The target is a DUF1311 domain-containing protein from Alphaproteobacteria.

Target sequence: MRLMITAAVMFLAAAGTAGAQNCDNPQTQTEMNRCAGQMYEVADAALNETYNEVRSHLDEAGLAQLVATQRAWIAFRDAECTFRSRGVEGGTIYSMIYSGCLTTLTEQRTADFEEMLACPEGDLSCPF

Starting minibinder: MADMSRKDKRRARLALLASFALPMMAFYSGGDPETMAFVSKMRELLAKMKEKLARRVEGGEPAEELDALIARYERREREWRRR

Predicted starting complex, target first:
Amino acid sequence: MRLMITAAVMFLAAAGTAGAQNCDNPQTQTEMNRCAGQMYEVADAALNETYNEVRSHLDEAGLAQLVATQRAWIAFRDAECTFRSRGVEGGTIYSMIYSGCLTTLTEQRTADFEEMLACPEGDLSCPF
Amino acid sequence: MADMSRKDKRRARLALLASFALPMMAFYSGGDPETMAFVSKMRELLAKMKEKLARRVEGGEPAEELDALIARYERREREWRRR
Repeated sequence: MRLMITAAVMFLAAAGTAGAQNCDNPQTQTEMNRCAGQMYEVADAALNETYNEVRSHLDEAGLAQLVATQRAWIAFRDAECTFRSRGVEGGTIYSMIYSGCLTTLTEQRTADFEEMLACPEGDLSCPF
Repeated sequence: MADMSRKDKRRARLALLASFALPMMAFYSGGDPETMAFVSKMRELLAKMKEKLARRVEGGEPAEELDALIARYERREREWRRR
């Protein structure tokens, strides 16, 4: 119990050390690109966890509708970030800009799901 | 078991993402004094957020002060982006 809590806190603290693995003080564009990618991986993992929690509340018909929305959202996310990063395509900064866009949209999607999960029991406007 | 609540997981994720974002902003500032001053102030808020998060996770401290720090961080970030 305390080990899990301590591990989570130490994990956050370890992210504060210098170097490319710890994005506290990136020194090169390569490190910046890697750190932006790690930032997206964090956001993506949170979305996946939250999405699975939403799934757990749904019957078969609700799950089919959720899957359809997520497929549409992924298509939008990829197209939007391709468009937003078009000015730097082929450049060394490209992956950092693209990953940052993905992170922004992914955090917004997670927040939307978290709002649904926080719906009071009996709220007819909720999908549960 | 002391599972983190959904809100505590969100709070931790925001702090982690800010830990990635602020050094990148400083790197691209080119040493611009206004940008560096902003980053410095945001790093102070982030440090307070991390301290309060740790106390909450380890000791069950109420979230009100932590949530106020997060709201202040988010407000300053929005104001900066509108410039």

All the structures and binding effects here, however plausible, are computed rather than measured.

How does L17R+S19K+M24R affect the favourability of binding? In the binder's first helix, L17 lies against the target's M39, V42 and E107, S19 grazes C23, and M24 contacts M32, A36 and M39.

Prediction: It falls sharply, and no reliable complex emerges. Charges probably suit this methionine-rich surface poorly, though no single substitution can be blamed. The starting sequence remains the working design.

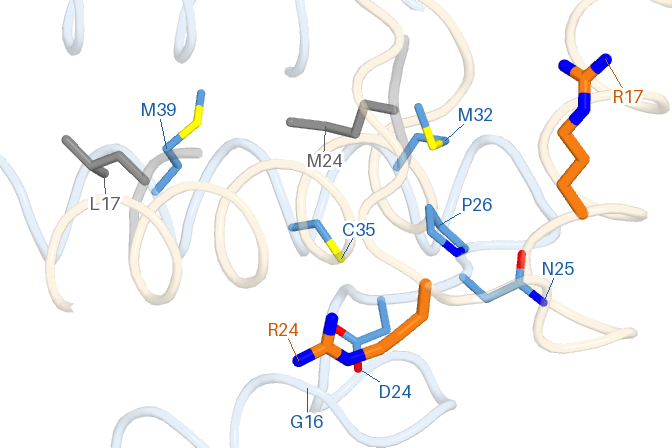
M24R and L17R overlaid on the earlier pose near target M32, C35 and M39, with old side chains gray, new ones orange and target residues blue. Each close-up shows one of several predicted models, with close polar atoms joined by dashes; the text goes by what most predictions agree on, which may be fewer bonds.

How does F27L fare against the working design? Farther along the same helix, F27 rests on the target's P26, Q27, T28 and M32.

Prediction: Much worse, with no dependable pose. Leucine keeps the position hydrophobic, and the contacts do not explain so large a loss.

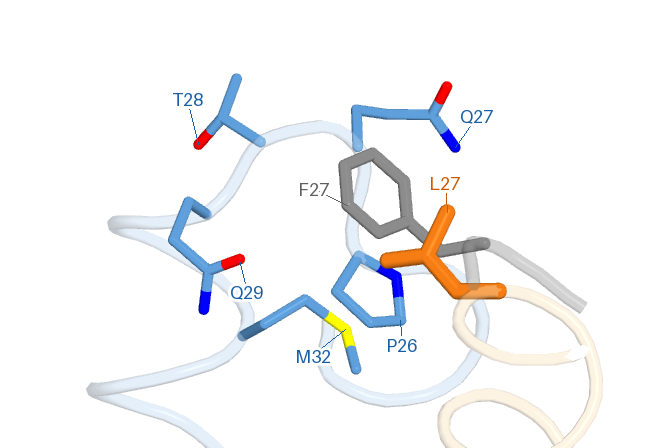
F27L beside target P26, Q27, T28 and M32.

Which way does binding move with F27H? This gives the ring that lies on target P26 through T28 and M32 a smaller, more polar replacement.

Prediction: Neither way, appreciably. H27 retains only the M32 contact, which suggests the others are dispensable. The working design keeps F27.

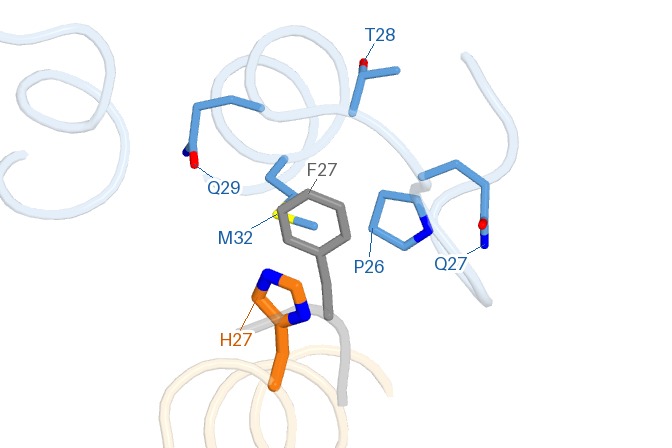
F27H with target P26, Q27, T28 and M32.

Would D3V+R6K+Y28R outcompete the working design? Binder D3, in a loop, has no lasting target contact. R6 forms a salt bridge with target E53 and touches L117, while Y28 hydrogen-bonds to Q29 and lies against M32, I93 and M96.

Prediction: No, it would probably lose badly, and its placement is uncertain. A charge beside those nonpolar residues could be costly, but so could shortening R6.

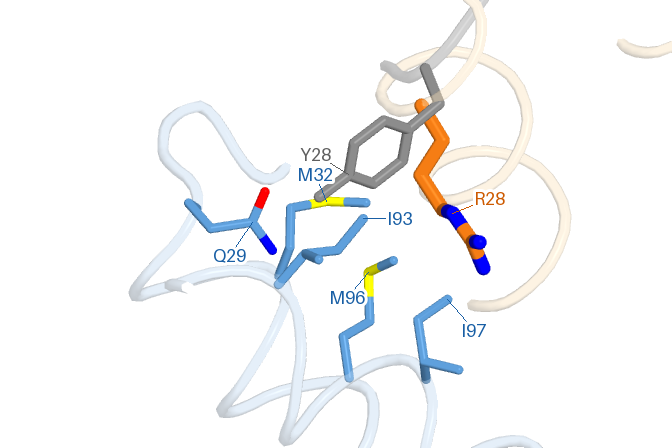
Y28R overlaid on the earlier pose, near target Q29, M32, I93 and M96.

What does Y28I do to the favourability of binding? Isoleucine cannot make the tyrosine's hydrogen bond to target Q29, and offers a smaller shape to M32, I93 and M96.

Prediction: It goes up, and this variant becomes the working design. I28 contacts only M96, and the binder shifts. Its L17 trades target V42 for T103, its F20 trades Q38 for P26 and M32, and its P23 leaves C23. The gain may come from this reseating more than from isoleucine itself.

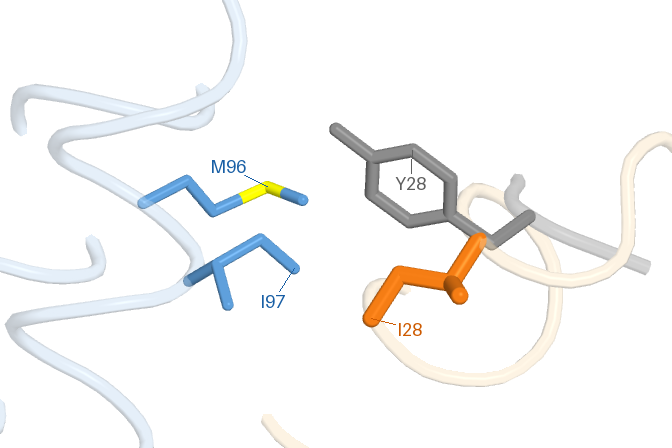
Y28I near target M96 and I97, with the old binder laid onto the new pose.

How does R6K fare on its own? Near the start of the binder's first helix, R6 pairs with target E53.

Prediction: Far worse. K6 still bridges to E53, and binder R10 picks up packing against E114 as the pose moves. The contacts offer no clear cause, although arginine's reach and broad, hydrogen-bonding tip may matter beyond its charge.

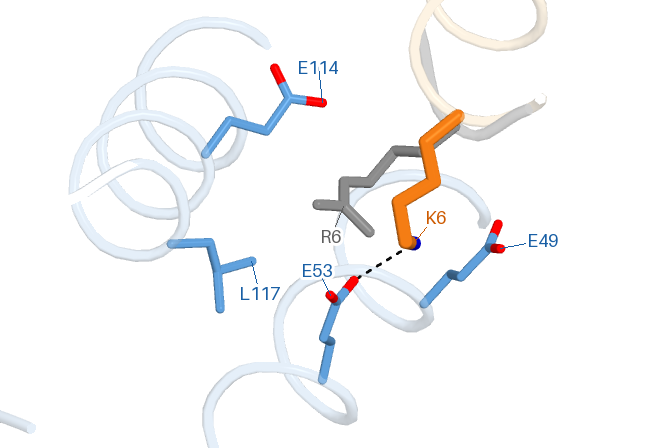
R6K among target E49, E53, E114 and L117.

In which direction does L16A take binding? Binder L16, midway along the first helix, nestles against target T17, M39 and V42.

Prediction: Steeply downward. The pose changes and A16 only brushes M39. A methyl group is probably too small to cover this nonpolar patch.

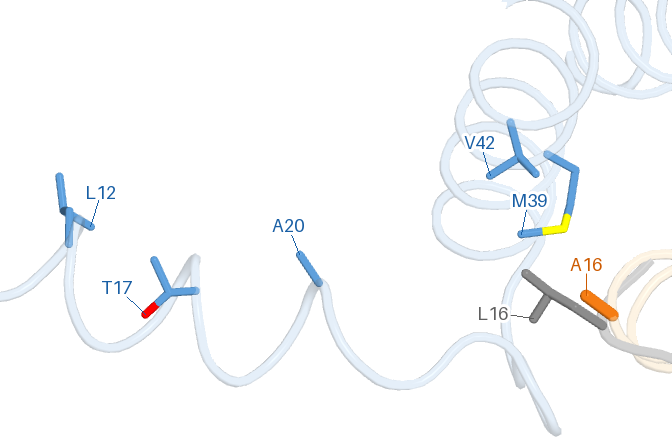
L16A near target T17, M39 and V42.

Would F27A beat the working design? In the current pose, the binder's F27 touches target Q29 and M32.

Prediction: Probably not; they look evenly matched, and F27 stays. A27 still meets M32. The binder resettles, with L17 moving from target T103 to V42, F20 leaving P26 and M32 for Q38, and A21 reaching M39. A ring is apparently optional here, which makes the earlier leucine result hard to explain by size.

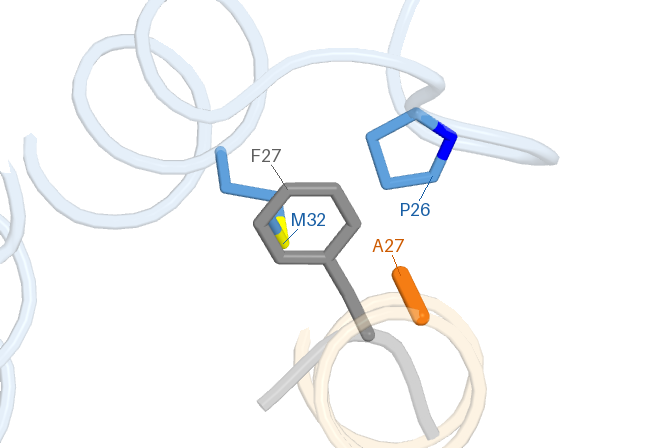
F27A beside target P26 and M32, with the old binder laid onto the new pose.

How does R6T+R13K+P23Q affect the favourability of binding? Binder R6 bridges to target E53, R13 lies along V42 and A46 while pairing with E107, and P23 rests on P26.

Prediction: It drops heavily, leaving no trustworthy pose. Threonine cannot form the E53 salt bridge, and lysine may be an imperfect stand-in at 13, but the effects cannot be separated.

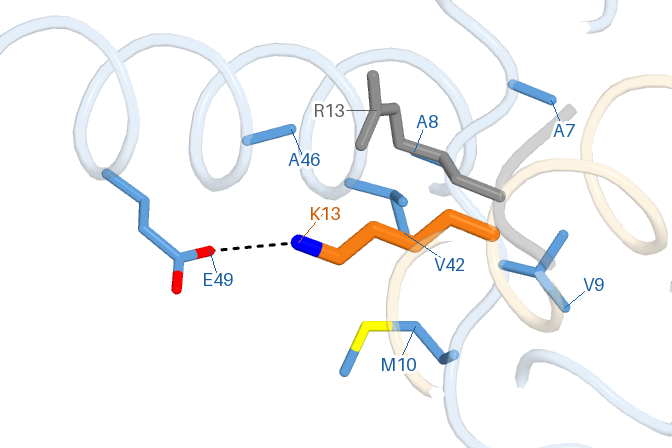
R13K near target V42, A46 and E49.

How does L53N compare with the working design? L53 belongs to the binder's second helix and makes no consistent target contact.

Prediction: It does far worse, with no convincing complex. No lost contact accounts for this. Asparagine is polar and a poor helix former, so it may unsettle the binder's own fold.

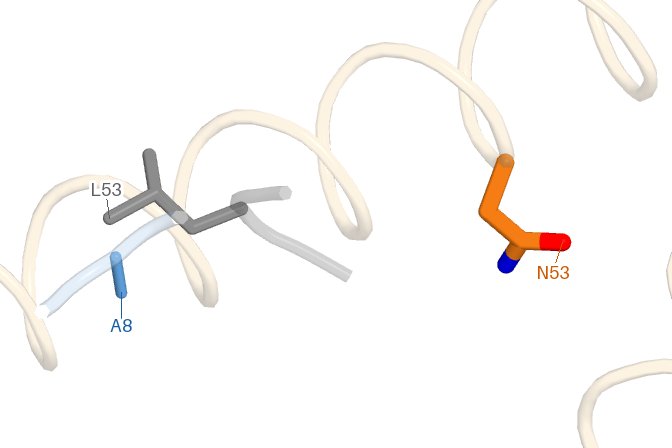
L53N overlaid on the earlier pose, near target A8.

Which way does binding go with A12G+I28M+E58M? Binder A12 touches the target's L12 and I28 touches M96, while E58, in the second helix, has no regular partner on the target.

Prediction: Strongly downward, despite new contacts. M28 reaches target I93 as well as M96, and M58 meets I5 and V9. However, G12 loses its contact, and the shifted pose separates binder L17 from T103 and F20 from M32. Glycine may weaken the helix, though this variant does not isolate it.

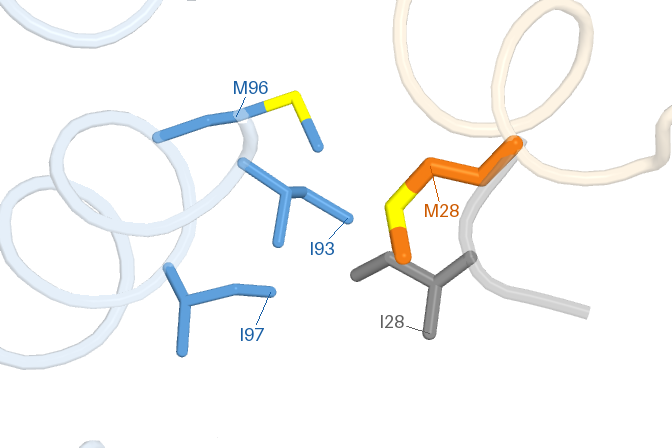
I28M with target I93, M96 and I97.

Would R13V outcompete the working design? The binder's R13 stretches across target V42 and A46 and forms a salt bridge with E107.

Prediction: No, it is expected to lose by a wide margin, with no reliable placement. Arginine supplies both a long nonpolar stem and a charged tip, and short, neutral valine probably replaces neither.

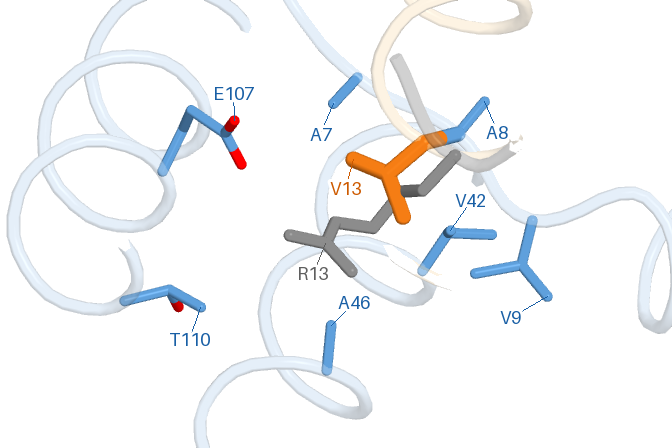
R13V near target V42, A46, E107 and T110.

What happens to the favourability of binding with A12L? The binder's small A12 sits against L12 in the target's N-terminal stretch.

Prediction: It falls a long way. The new leucine only grazes target V9, and binder F20 comes away from P26, M32 and A36 as the pose moves. The extra bulk may disturb how the whole helix sits.

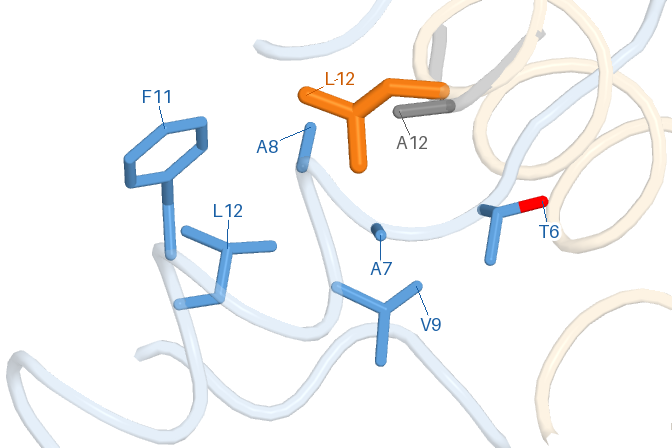
A12L beside target V9, F11 and L12.

How does K50R fare against the working design? K50, in the binder's second helix, makes only glancing contact with target V9.

Prediction: Worse. R50 brushes target D24 instead, and the pose shifts. Binder M24 gains A36 and M39, and L17 trades T103 for V42, but F20 loses P26 and M32. F27A brought the same F20 losses at no evident cost, so the cause is unclear.

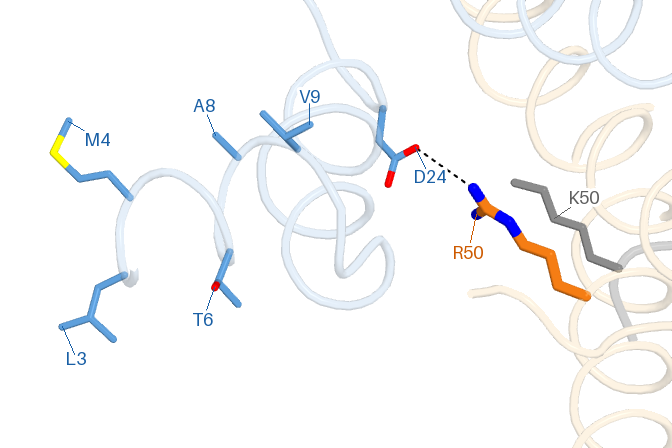
K50R with target V9 and D24.

In which direction does P23A move binding? P23 lies within the binder's first helix, against P26 in a target loop.

Prediction: Upward, and P23A joins Y28I in the working design. A23 only lightly touches target D24, P26 and M32, so added packing is an unlikely explanation. Alanine restores a backbone hydrogen-bond donor that proline lacks, which probably steadies the helix.

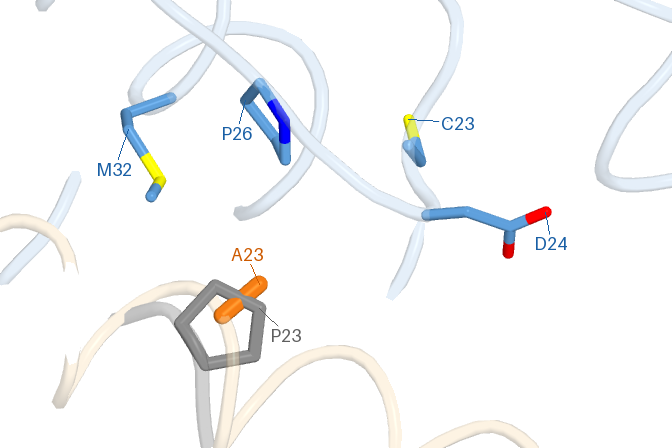
P23A near target C23, D24, P26 and M32.

Would L17F+S19G+I28Y outcompete the working design? Binder L17 contacts target M39, T103 and E107, S19 skims D24, and I28 rests on M96.

Prediction: Yes, plausibly, and all three substitutions are carried forward. F17 keeps leucine's partners and adds V42 and A43. G19 lightly touches C23 and D24, while the restored Y28 hydrogen-bonds to Q29 and contacts M32 and M96. In the adjusted pose, binder A23 settles on D24 and P26, R43 hydrogen-bonds to the D24 backbone, and F27 leaves Q29.

Fuller packing by F17 is an appealing explanation, but the credit belongs to the set. Since replacing Y28 helped earlier, the preference at 28 may depend on the surrounding residues.

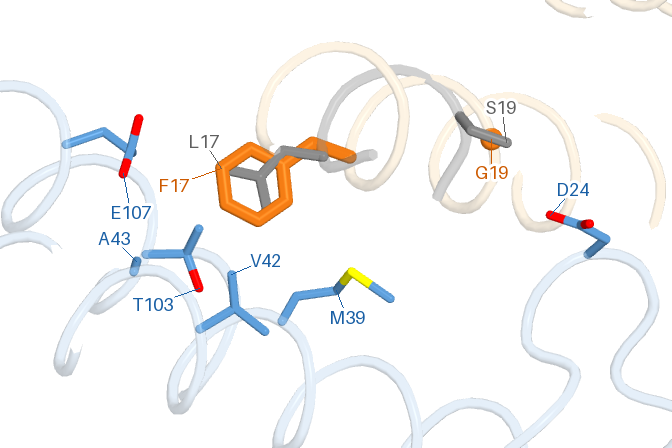
L17F and S19G with target D24, M39, V42, A43, T103 and E107.

How does L16I affect the favourability of binding? The binder's L16 now lies on target M39 and V42.

Prediction: It is essentially unaffected, and L16 stays. I16 keeps M39 but not V42. Set beside the alanine result, this suggests that nonpolar bulk matters more than exact shape.

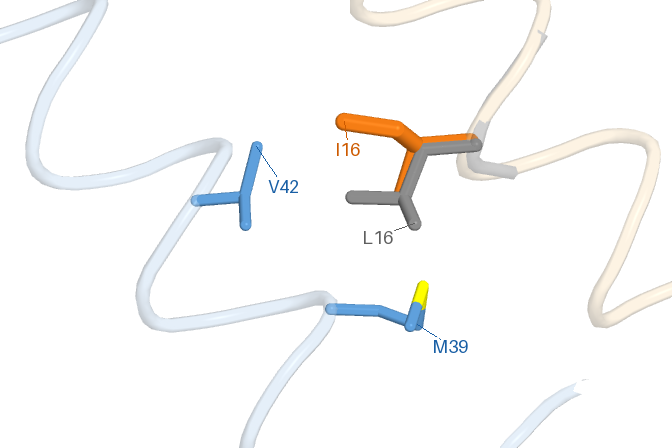
L16I beside target M39 and V42.

How does A21S compare with the working design? A21 is in the binder's first helix but has no persistent target contact.

Prediction: About equally, so A21 is retained. Serine also stays clear of the target, which probably explains the tolerance. The hydrogen bond from binder R43 to target D24 disappears without obvious penalty.

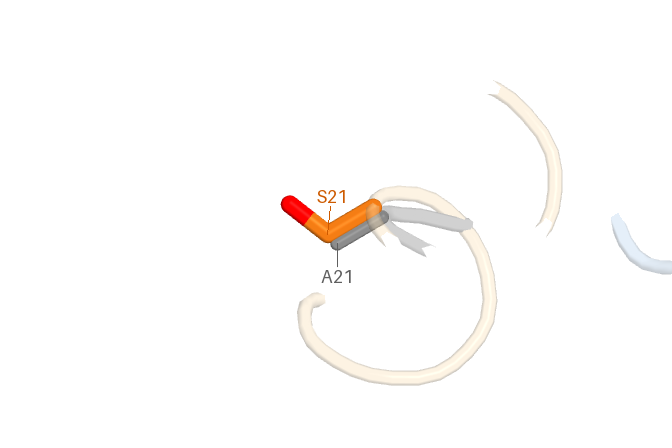
A21S, with no target residue close enough to be drawn.

Which way does G19Q take binding? The binder's G19 just brushes C23 and D24 in the target loop.

Prediction: There is no clear change, and G19 stays. Q19 packs against D24, while binder Y28 loses M32 and R43 loses its bond to the D24 backbone. The gain and losses may offset each other, and glycine does not seem essential.

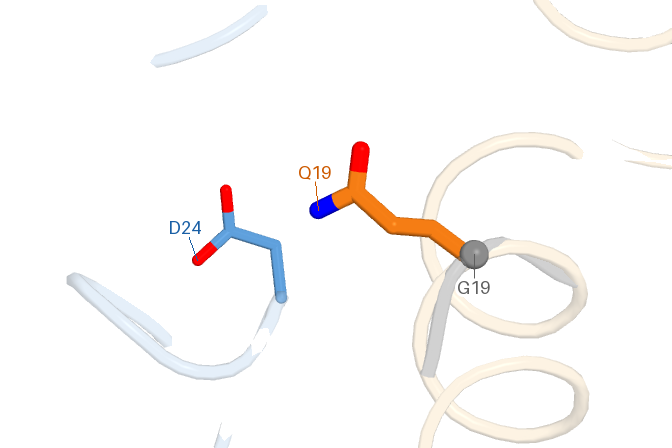
G19Q beside target D24, with the old binder laid onto the new pose.

The best design overall comes from L17F+S19G+I28Y. With tyrosine back at 28, it differs from the start by L17F+S19G+P23A, and is predicted to bind far better, with a confidently modelled interface.

Final minibinder: MADMSRKDKRRARLALFAGFALAMMAFYSGGDPETMAFVSKMRELLAKMKEKLARRVEGGEPAEELDALIARYERREREWRRR

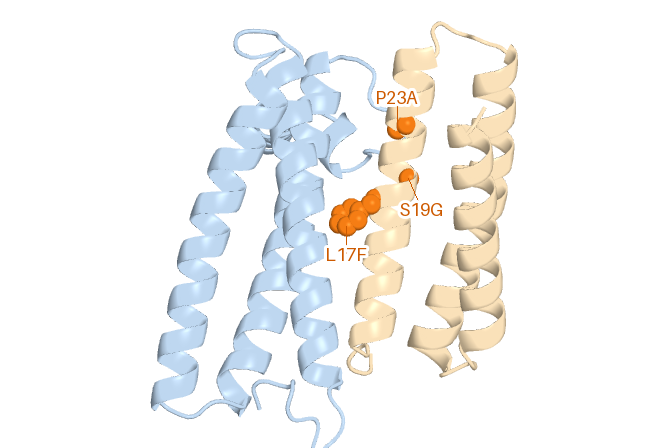
The final complex, with the target pale blue, the binder pale orange and side chains that differ from the start as orange spheres.

For this target, the predictions favor a helix that is positively charged at one end and hydrophobic along the rest of its binding face. Binder R6, K9, R10 and R13 pair with target E53, E49, E114 and E107, respectively. Arginine is preferred over lysine at 6 and over valine at 13.

In the middle, the models favor substantial nonpolar side chains: leucine or isoleucine at binder position 16, and F17, F20 and M24 across the target surface formed by M32, M39, V42 and M96. Alanine does better than proline at 23. Position 28 accommodates tyrosine, which reaches target Q29, or isoleucine, depending on context. Positions 19 and 21 allow some variation, and 27 accepts histidine or alanine in the backgrounds tried, though leucine fares badly.

The predictions argue against shrinking binder L16, enlarging A12 and, less certainly, putting charges on the hydrophobic face. They also favor leaving K50 and L53 in the second helix alone, since even residues with little or no target contact can matter.